# Designing a minibinder against an Actinomycetes carrier domain

The target was a carrier domain-containing protein from Actinomycetes, possibly a single domain of it.

Target sequence: MVVRERLAAMVATASDGAVTAKEALAATVPLSALGVTSLAQMRLIDAVETEFGVEIDLSGEGFDLLDDLDALERYIAASGRSGS

Starting binder sequence: PIFVEELLKYLEKLLKEVKAQGSSASVKHKVEIIRFQIKLAKRLIRKLKEAEGNEEKAREAFDAYMTRIIMLRPEMN

Structure prediction before any mutation:
């Protein structure tokens, strides 16, 4: 299972092809600098929440999570860990 | 929560009005944004009910909601 590749595909879909999955995987700059706009960020949040069953509730810190696929992957993993 | 429920009703009406404007790319983007705002409003209502008696949790839910709404304002202009 390669969650990072799945997330990159979601970025491509969310940005309507403005950022390809290859570009997202290879990115050395924030995804917003590559053209992932507010609309694409909204679409990405919605897709991730739907696919992984998580809620991305970002308050205060802005959208650094959406600029970095590794950070987003870690967030998904952490959100899947619930107190039992 | 009554305030947010009234907001939800407004957003649902707005969605239908914007859909009636056609199917241009601009209209489609507005529809997507409004649909997402409706999702967020429904989530906020649920979280406020679940945070009953916990003021800090209610404030966190509202702050997260407002952060997302502010993020979307440039797309509606």
């Amino acid at each position: 299972m390669v969650v990072r590749e799945r997330l990159a595909a979601m970025v491509a879909t969310a940005s309507d092809g403005a950022v390809t999955a290859k570009e997202a995987l290879a990115a050395t700059v924030p995804l917003s600098a590559l053209g992932v706009t507010s609309l694409a960020q909204m679409r990405l949040i919605d897709a991730v929440e739907t696919e992984f069953g998580v809620e991305i509730d970002l308050s205060g810190e802005g959208f650094d999570l959406l600029d970095d696929l590794d950070a987003l992957e870690r967030y998904i993993a952490a959100s899947g860990r619930s107190g039992s | 929560p009554i305030f947010v429920e009234e907001l939800l009703k407004y957003l649902e009406k707005l969605l239908k009005e914007v859909k009636a404007q056609g199917s241009s790319a601009s209209v489609k983007h507005k529809v997507e944004i409004i649909r997402f705002q409706i999702k967020l409003a429904k989530r906020l209502i649920r979280k406020l009910k679940e945070a009953e008696g916990n003021e800090e949790k209610a404030r966190e839910a509202f702050d997260a909601y407002m952060t997302r709404i502010i993020m979307l304002r440039p797309e509606m202009n």

All structures and outcomes here were computed, with each verdict resting on how a predicted interface scored rather than on an experiment.

## The helices facing target Met42 and Arg43

Round 1 made the binder replacements p.Glu32Ile + p.Thr67Ile. Glu32, in helix 2, had formed a salt bridge with target Arg43, while Thr67, in helix 3, had grazed target Leu58, Ser59 and Gly60. Predicted binding was weaker, so the starting design remained the parent sequence. The variant could not be placed reliably on the target. Losing the charge pair may have mattered, but neither replacement was tested alone.

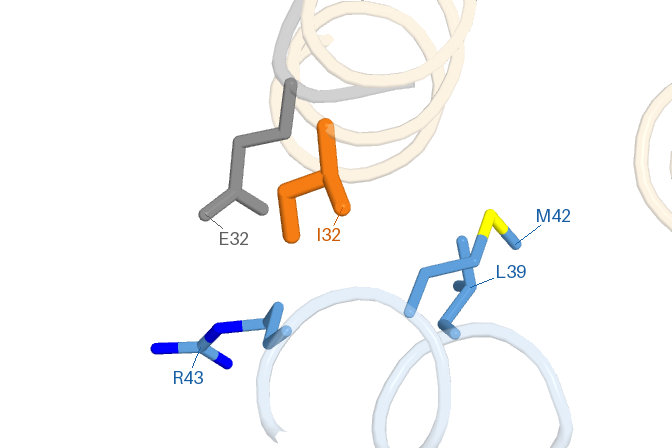
The p.Glu32Ile site, with the old side chain in gray, the new one in orange, and target Leu39, Met42 and Arg43 in blue. Dashes in these pictures mark polar contacts in a single prediction; the text counts only contacts that most of the models share.

Round 2 tested p.Met71Lys in helix 3, where methionine had rested against target Gln41, Met42, Ile45 and Phe63. The modelled interaction was essentially unchanged, and Met71 stayed. Lysine kept only the contact with target Phe63, which binder Thr67 now also reached. Methionine's other contacts were apparently dispensable or compensated.

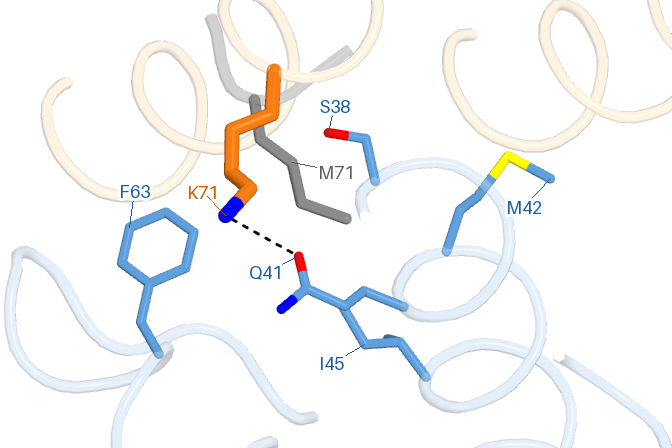
The p.Met71Lys site with target Gln41, Met42, Ile45 and Phe63.

Round 3 introduced p.Arg68Met, also in helix 3. Arginine had lain against target Ile45 and hydrogen-bonded to the backbone of target Ile56. The replacement was computed to be highly favorable and entered the parent sequence. Met68 nestled among target Gln41, Met42, Leu58 and Phe63, and binder Ile33 gained contact with target Leu39 and Met42, although some contacts elsewhere were lost. This largely nonpolar patch probably suited a flexible, uncharged side chain, since burying arginine's charge is costly.

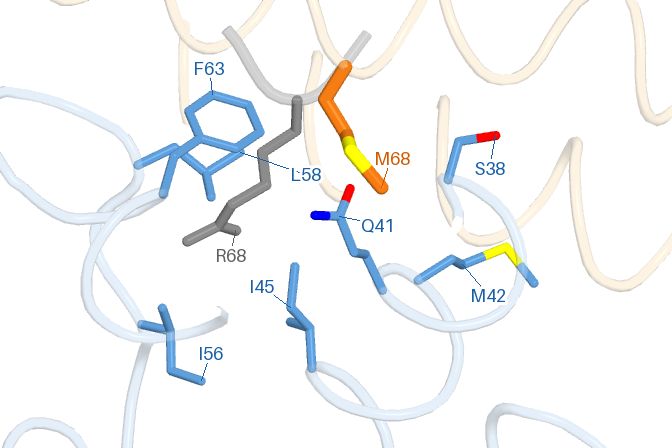
The p.Arg68Met site among target Gln41, Met42, Ile45, Ile56, Leu58 and Phe63.

## The acidic stretch from target Asp46 to Asp57

Round 4 combined p.Phe36His + p.Tyr65Asp. Phe36, in helix 2, had covered target Met42, Ile45 and Asp46. Tyr65, in helix 3, had leaned on target Leu58 and hydrogen-bonded to its backbone and to target Asp57. The pair was inferior by the score and was dropped. His36 still touched target Met42 and hydrogen-bonded to target Asp46, but Asp65 scarcely reached target Leu58. Reduced nonpolar surface, or a new negative charge near target Asp57, could have been responsible.

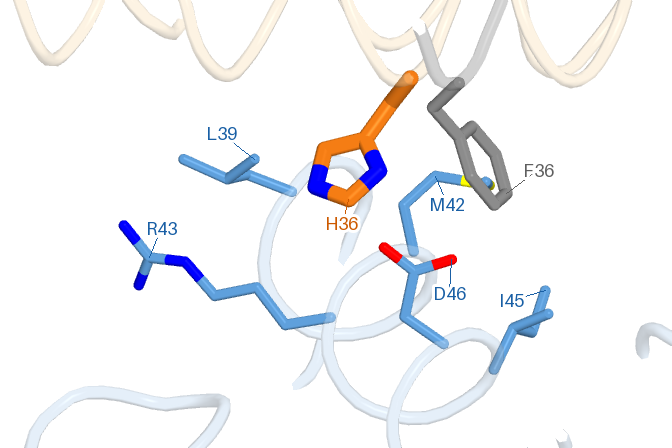
The p.Phe36His site with target Met42, Ile45 and Asp46.

In round 5 the replacements were p.Arg43Lys + p.Tyr65Glu. The binder's Arg43, in helix 2, had formed salt bridges with target Glu49 and Glu55, and Tyr65 had held target Asp57 and Leu58. The modelled interaction got much weaker, and the parent sequence stood. No dependable pose emerged. Lysine keeps the charge but lacks arginine's reach and broad hydrogen-bonding group, while glutamate may have been repelled by the acidic surface.

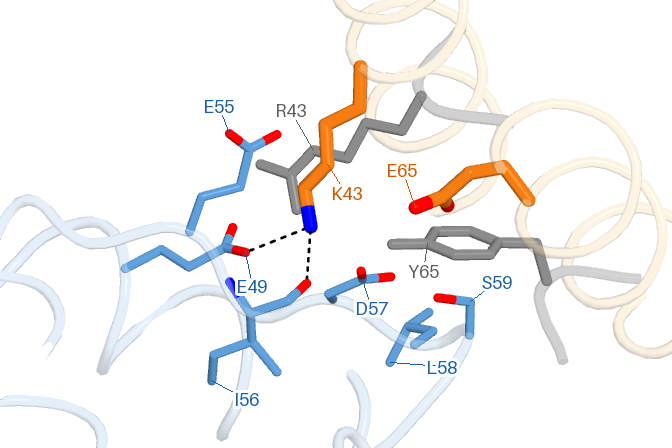
The p.Arg43Lys + p.Tyr65Glu sites with target Glu49, Glu55, Asp57 and Leu58.

Round 6 changed only the binder arginine paired with target Glu49 and Glu55, through p.Arg43Val. Predicted binding was far weaker, so arginine was retained. The binder's placement was again uncertain. A short, neutral valine cannot form salt bridges, which suggested that this arginine helped anchor the complex.

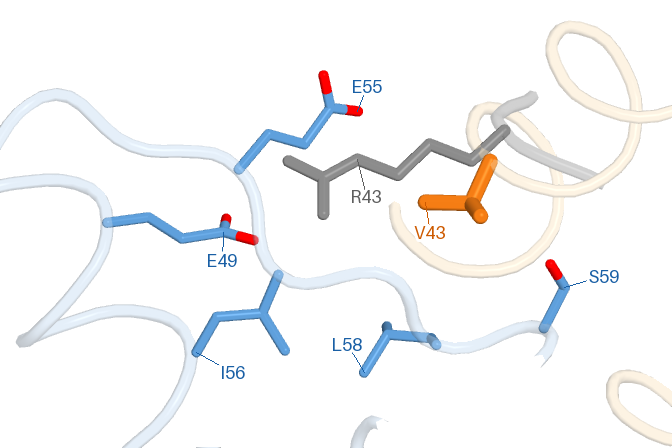
The p.Arg43Val site with target Glu49, Glu55 and Ile56.

Round 7 brought together p.Phe36Ser + p.Lys47Arg + p.Glu75Leu. Phe36 had contacted target Met42, Ile45 and Asp46, and Lys47, in helix 2, had paired with target Asp57. Glu75, in helix 3, had hydrogen-bonded to target Ser38 and touched target Leu39. The set was computed to be strongly unfavorable and was discarded. Without a trustworthy pose the cause stayed open, though losing the aromatic ring or the hydrogen bond could have contributed.

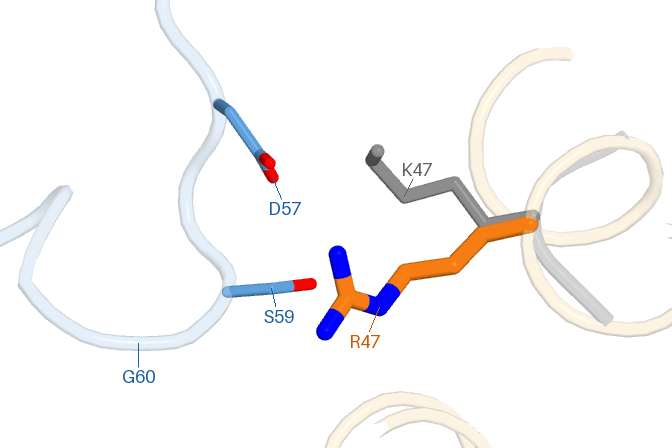
The p.Lys47Arg site, with the variant laid onto the earlier design's pose, beside target Asp57, Ser59 and Gly60.

## The binder's periphery and the face of helix 2

Round 8 examined p.Ala25Pro + p.Asp63Asn, in helices 2 and 3, where neither original residue had touched the target consistently. The variant was superior by the score and became the parent sequence. The new residues made no lasting contact either, so the contacts did not explain the gain. Removing a negative charge might have eased the approach to an acidic target surface.

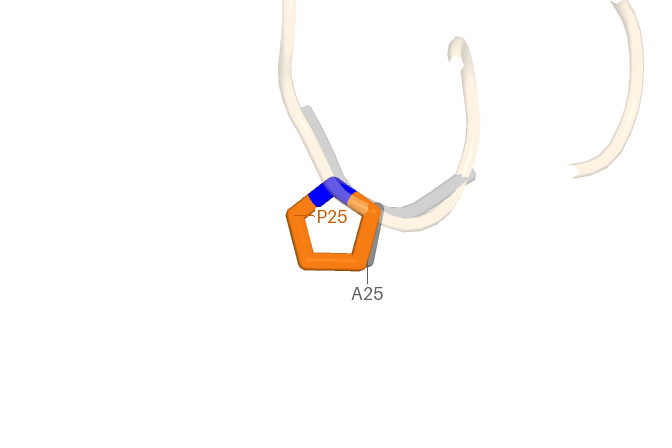
The p.Ala25Pro site, with no target residue near enough to be drawn.

Round 9 applied p.Glu5Arg + p.His29Arg + p.Phe36Tyr. Glu5, in helix 1, had lacked a stable partner. In helix 2, His29 had touched target Leu39, and Phe36 target Met42, Ile45 and Asp46. The modelled interaction got stronger, and all three were carried forward. Tyr36 spread across target Leu39, Met42, Arg43 and Asp46, while binder Leu40 reached target Met42 and binder Lys47 regained a salt bridge with target Glu55. Arg5 found no partner, and Arg29 sat near the like charge of target Arg43. Altered packing or a more positive binder may have helped, but no single replacement could be credited.

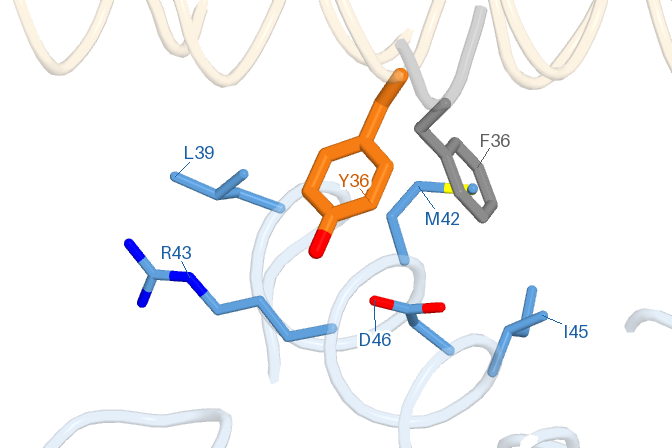
The p.Phe36Tyr site with target Leu39, Met42, Arg43, Ile45 and Asp46.

Round 10 tested p.Asn54Asp at a binder loop position without persistent target contact. Predicted binding stayed about the same, and Asn54 was kept. Aspartate did not engage the target either, so an added negative charge seemed tolerable here.

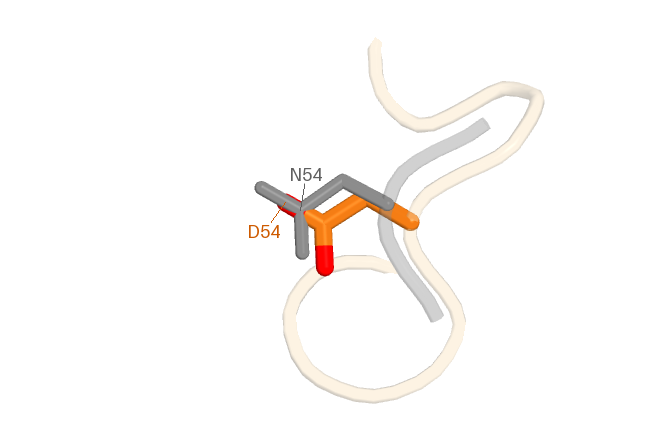
The p.Asn54Asp site, too far from the target for any of its residues to appear.

Round 11 made p.Pro1Ser at the binder's amino terminus, where proline had made no regular contact with the target. This was computed to be favorable, and Ser1 joined the parent sequence. Serine also stayed off the interface, leaving the result unexplained by contacts.

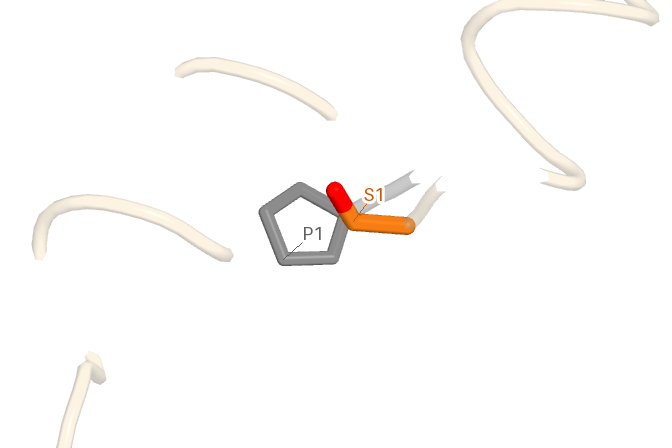
The p.Pro1Ser site, with no target residue within drawing range.

## The surfaces around target Ser38 and Leu58

Round 12 altered helix 3 with p.Ala64Ile + p.Thr67Ile + p.Glu75Arg. Ala64 had sat against target Leu58 and Ser59, and Thr67 against target Phe63. Glu75 had hydrogen-bonded to target Thr37 and the backbone of target Ser38 and Leu39. The variant was far inferior by the score and was set aside. Ile64 additionally reached target Phe63, but Ile67 and Arg75 had no stable contacts, and binder Met68 lost target Gln41. Backbone NH groups at the start of a helix generally welcome a carboxylate, so the charge reversal was a plausible cause, as was added bulk at binder position 64.

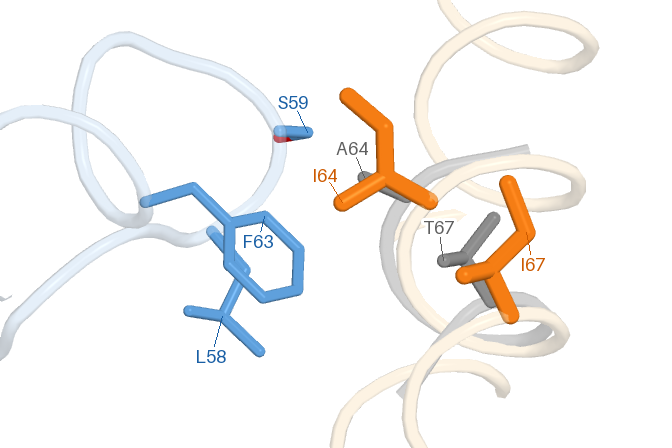
The p.Ala64Ile + p.Thr67Ile sites with target Leu58, Ser59 and Phe63.

Round 13 paired p.Tyr36Phe + p.Ala64Gln. Tyr36 had spanned target Leu39, Met42, Arg43 and Asp46, and Ala64 had adjoined target Leu58 and Ser59. Predicted binding was weaker, and neither replacement was kept. The binder shifted, with Phe36 on target Met42, Ile45 and Asp46 and Gln64 on target Asp57, while binder Leu40 left target Met42. The longer glutamine may have fitted poorly against the target loop, although it was not tested alone.

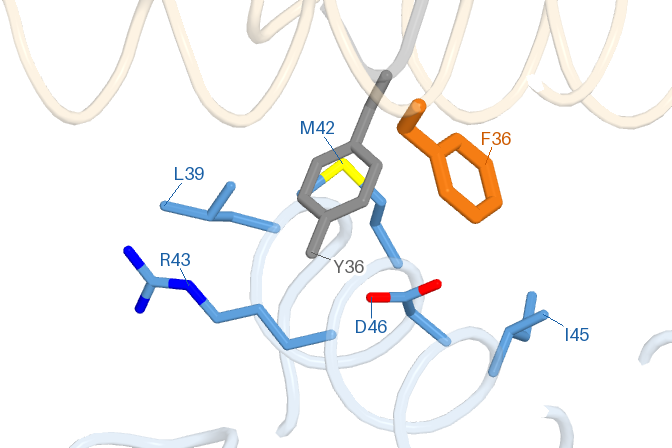
The p.Tyr36Phe site with target Leu39, Met42, Arg43, Ile45 and Asp46.

Round 14 comprised p.Arg46Lys + p.Ala61Leu + p.Leu72His. Arg46, in helix 2, had paired with target Glu55. In helix 3, Ala61 had brushed target Ser59, and Leu72 had lain on target Ser38, Leu39 and Met42. The modelled interaction got much weaker, leaving the parent sequence in place. Lys46 lost the salt bridge, Leu61 rested on target Ser59, and His72 no longer reached target Leu39. Binder Glu75 lost its hydrogen bonds, and new polar contacts elsewhere did not compensate. Leu72 may have helped seat this end of the helix.

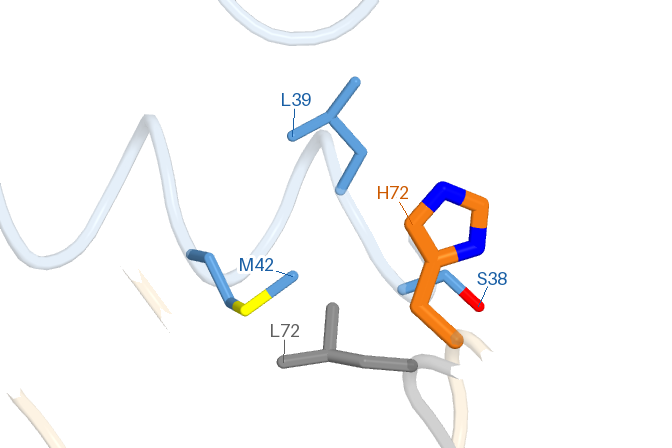
The p.Leu72His site with target Ser38, Leu39 and Met42.

Round 15 introduced p.Lys47Arg + p.Thr67Trp + p.Leu72Val. Lys47 had bridged target Glu55 and Asp57, Thr67 had touched target Phe63, and Leu72 had covered target Ser38, Leu39 and Met42. The combination was computed to be very unfavorable and was not adopted. Arg47 and Trp67 preserved their predecessors' partners, but Val72 lost target Leu39, and the hydrogen bonds of binder Glu75 vanished again. This repeated pattern pointed to leucine's shape and reach, without isolating them.

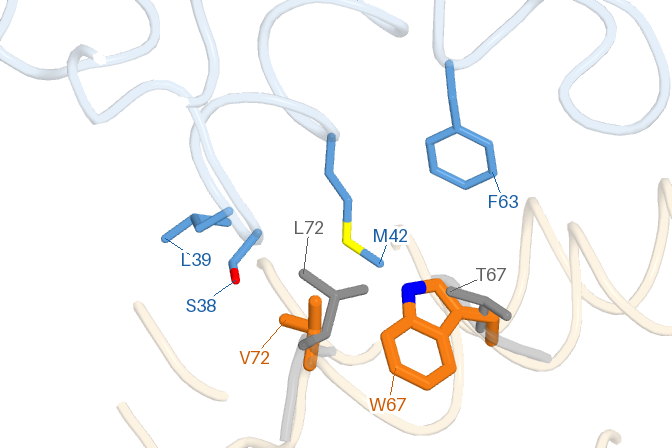
The p.Leu72Val + p.Thr67Trp sites with target Ser38, Leu39, Met42 and Phe63.

Round 16 tried p.Tyr36Phe + p.Arg46Lys + p.Pro74Ala. Tyr36 had contacted target Leu39, Met42, Arg43 and Asp46, Arg46 had paired with target Glu55, and Pro74, in helix 3, had lacked a regular partner. The variant was roughly level by the score, and the parent sequence stayed. Phe36 kept all of tyrosine's partners, while binder positions 46 and 47 both lost their salt bridges to target Glu55. Those bridges and the tyrosine hydroxyl therefore seemed dispensable, directing suspicion toward the other replacements in rounds 13 and 14.

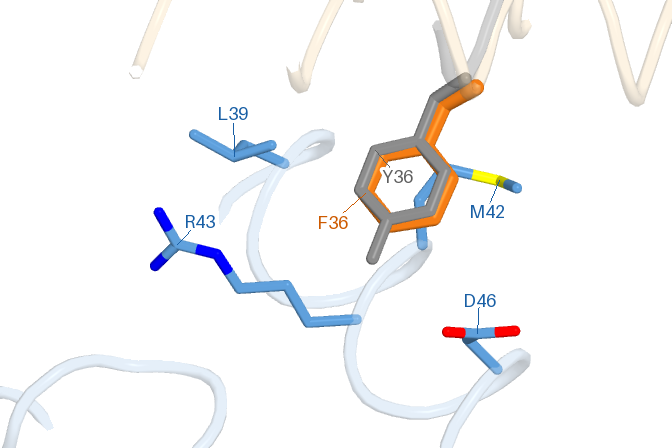
The p.Tyr36Phe site beside target Leu39, Met42, Arg43 and Asp46.

Round 17 made p.Glu60Gln + p.Met68Ser + p.Glu75Leu along helix 3. Glu60 had grazed target Ser59, and Met68 had sat among target Ser38, Gln41, Met42, Leu58 and Phe63. Glu75 had hydrogen-bonded to target Thr37, Ser38 and Leu39. Predicted binding was weaker, and the set was dropped. In a shifted pose, Gln60 had no consistent contact, Ser68 only skimmed target Leu58, and Leu75 touched target Ser38 and Leu39 without hydrogen bonds. Vacating the nonpolar patch and losing the polar attachment were both credible causes.

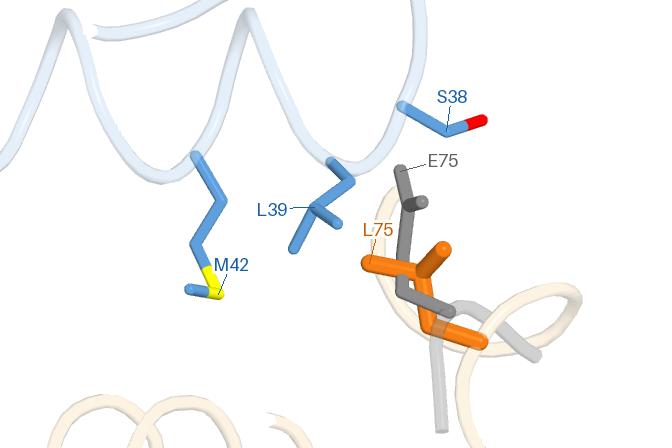
The p.Glu75Leu site, with the old binder laid onto the new pose, beside target Ser38, Leu39 and Met42.

Round 18 tested p.Tyr65His. Tyrosine had leaned on target Leu58 while hydrogen-bonding to its backbone and to target Asp57. The modelled interaction hardly changed, and Tyr65 remained. His65 kept the packing without the hydrogen bonds, suggesting that a ring against target Leu58 was sufficient.

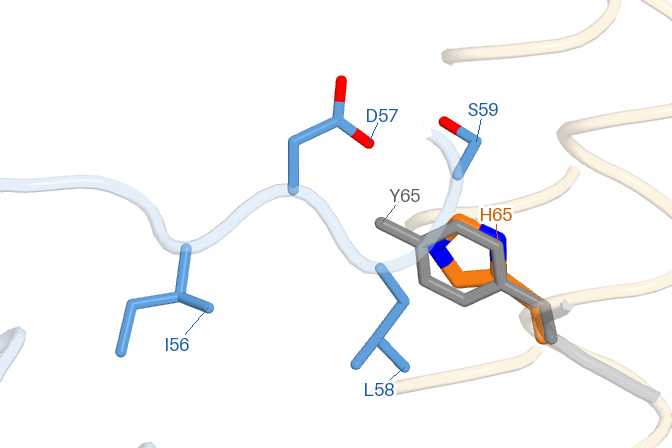
The p.Tyr65His site with target Ile56, Asp57, Leu58 and Ser59.

## The whole interface

The best design was the parent sequence established in round 11, with predicted binding far stronger than at the start and a confidently modelled interface. It carried p.Pro1Ser + p.Glu5Arg + p.Ala25Pro + p.His29Arg + p.Phe36Tyr + p.Asp63Asn + p.Arg68Met.

Final binder sequence: SIFVRELLKYLEKLLKEVKAQGSSPSVKRKVEIIRYQIKLAKRLIRKLKEAEGNEEKAREAFNAYMTMIIMLRPEMN

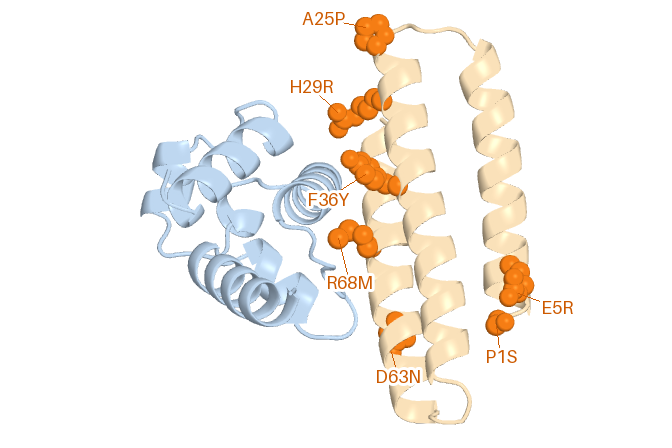
The final complex, with the target in pale blue, the binder in pale orange, and side chains that differ from the start as orange spheres.

The predictions favored a nonpolar center on binder helices 2 and 3. The clearest evidence supported methionine at binder position 68, facing target Met42, Leu58 and Phe63. Combined replacements also suggested keeping tyrosine or phenylalanine at binder position 36, leucine at 72 and a small residue at 64. At binder position 65, either tyrosine or histidine served.

Around that center, the predictions favored binder Arg43 facing target Glu49 and Glu55 and, less certainly, binder Glu75 hydrogen-bonding at target Thr37 to Leu39. Binder Lys39 paired with target Asp46 and Glu49 but was never varied. The replacements away from the interface were worth keeping, though their computed benefit was unexplained.

The predictions argued most directly against arginine at binder position 68 and valine at 43. More tentatively, they argued against acidic residues at binder position 65, histidine or serine at 36, serine at 68, extra bulk at 64, and giving up binder Glu32, Leu72 or Glu75.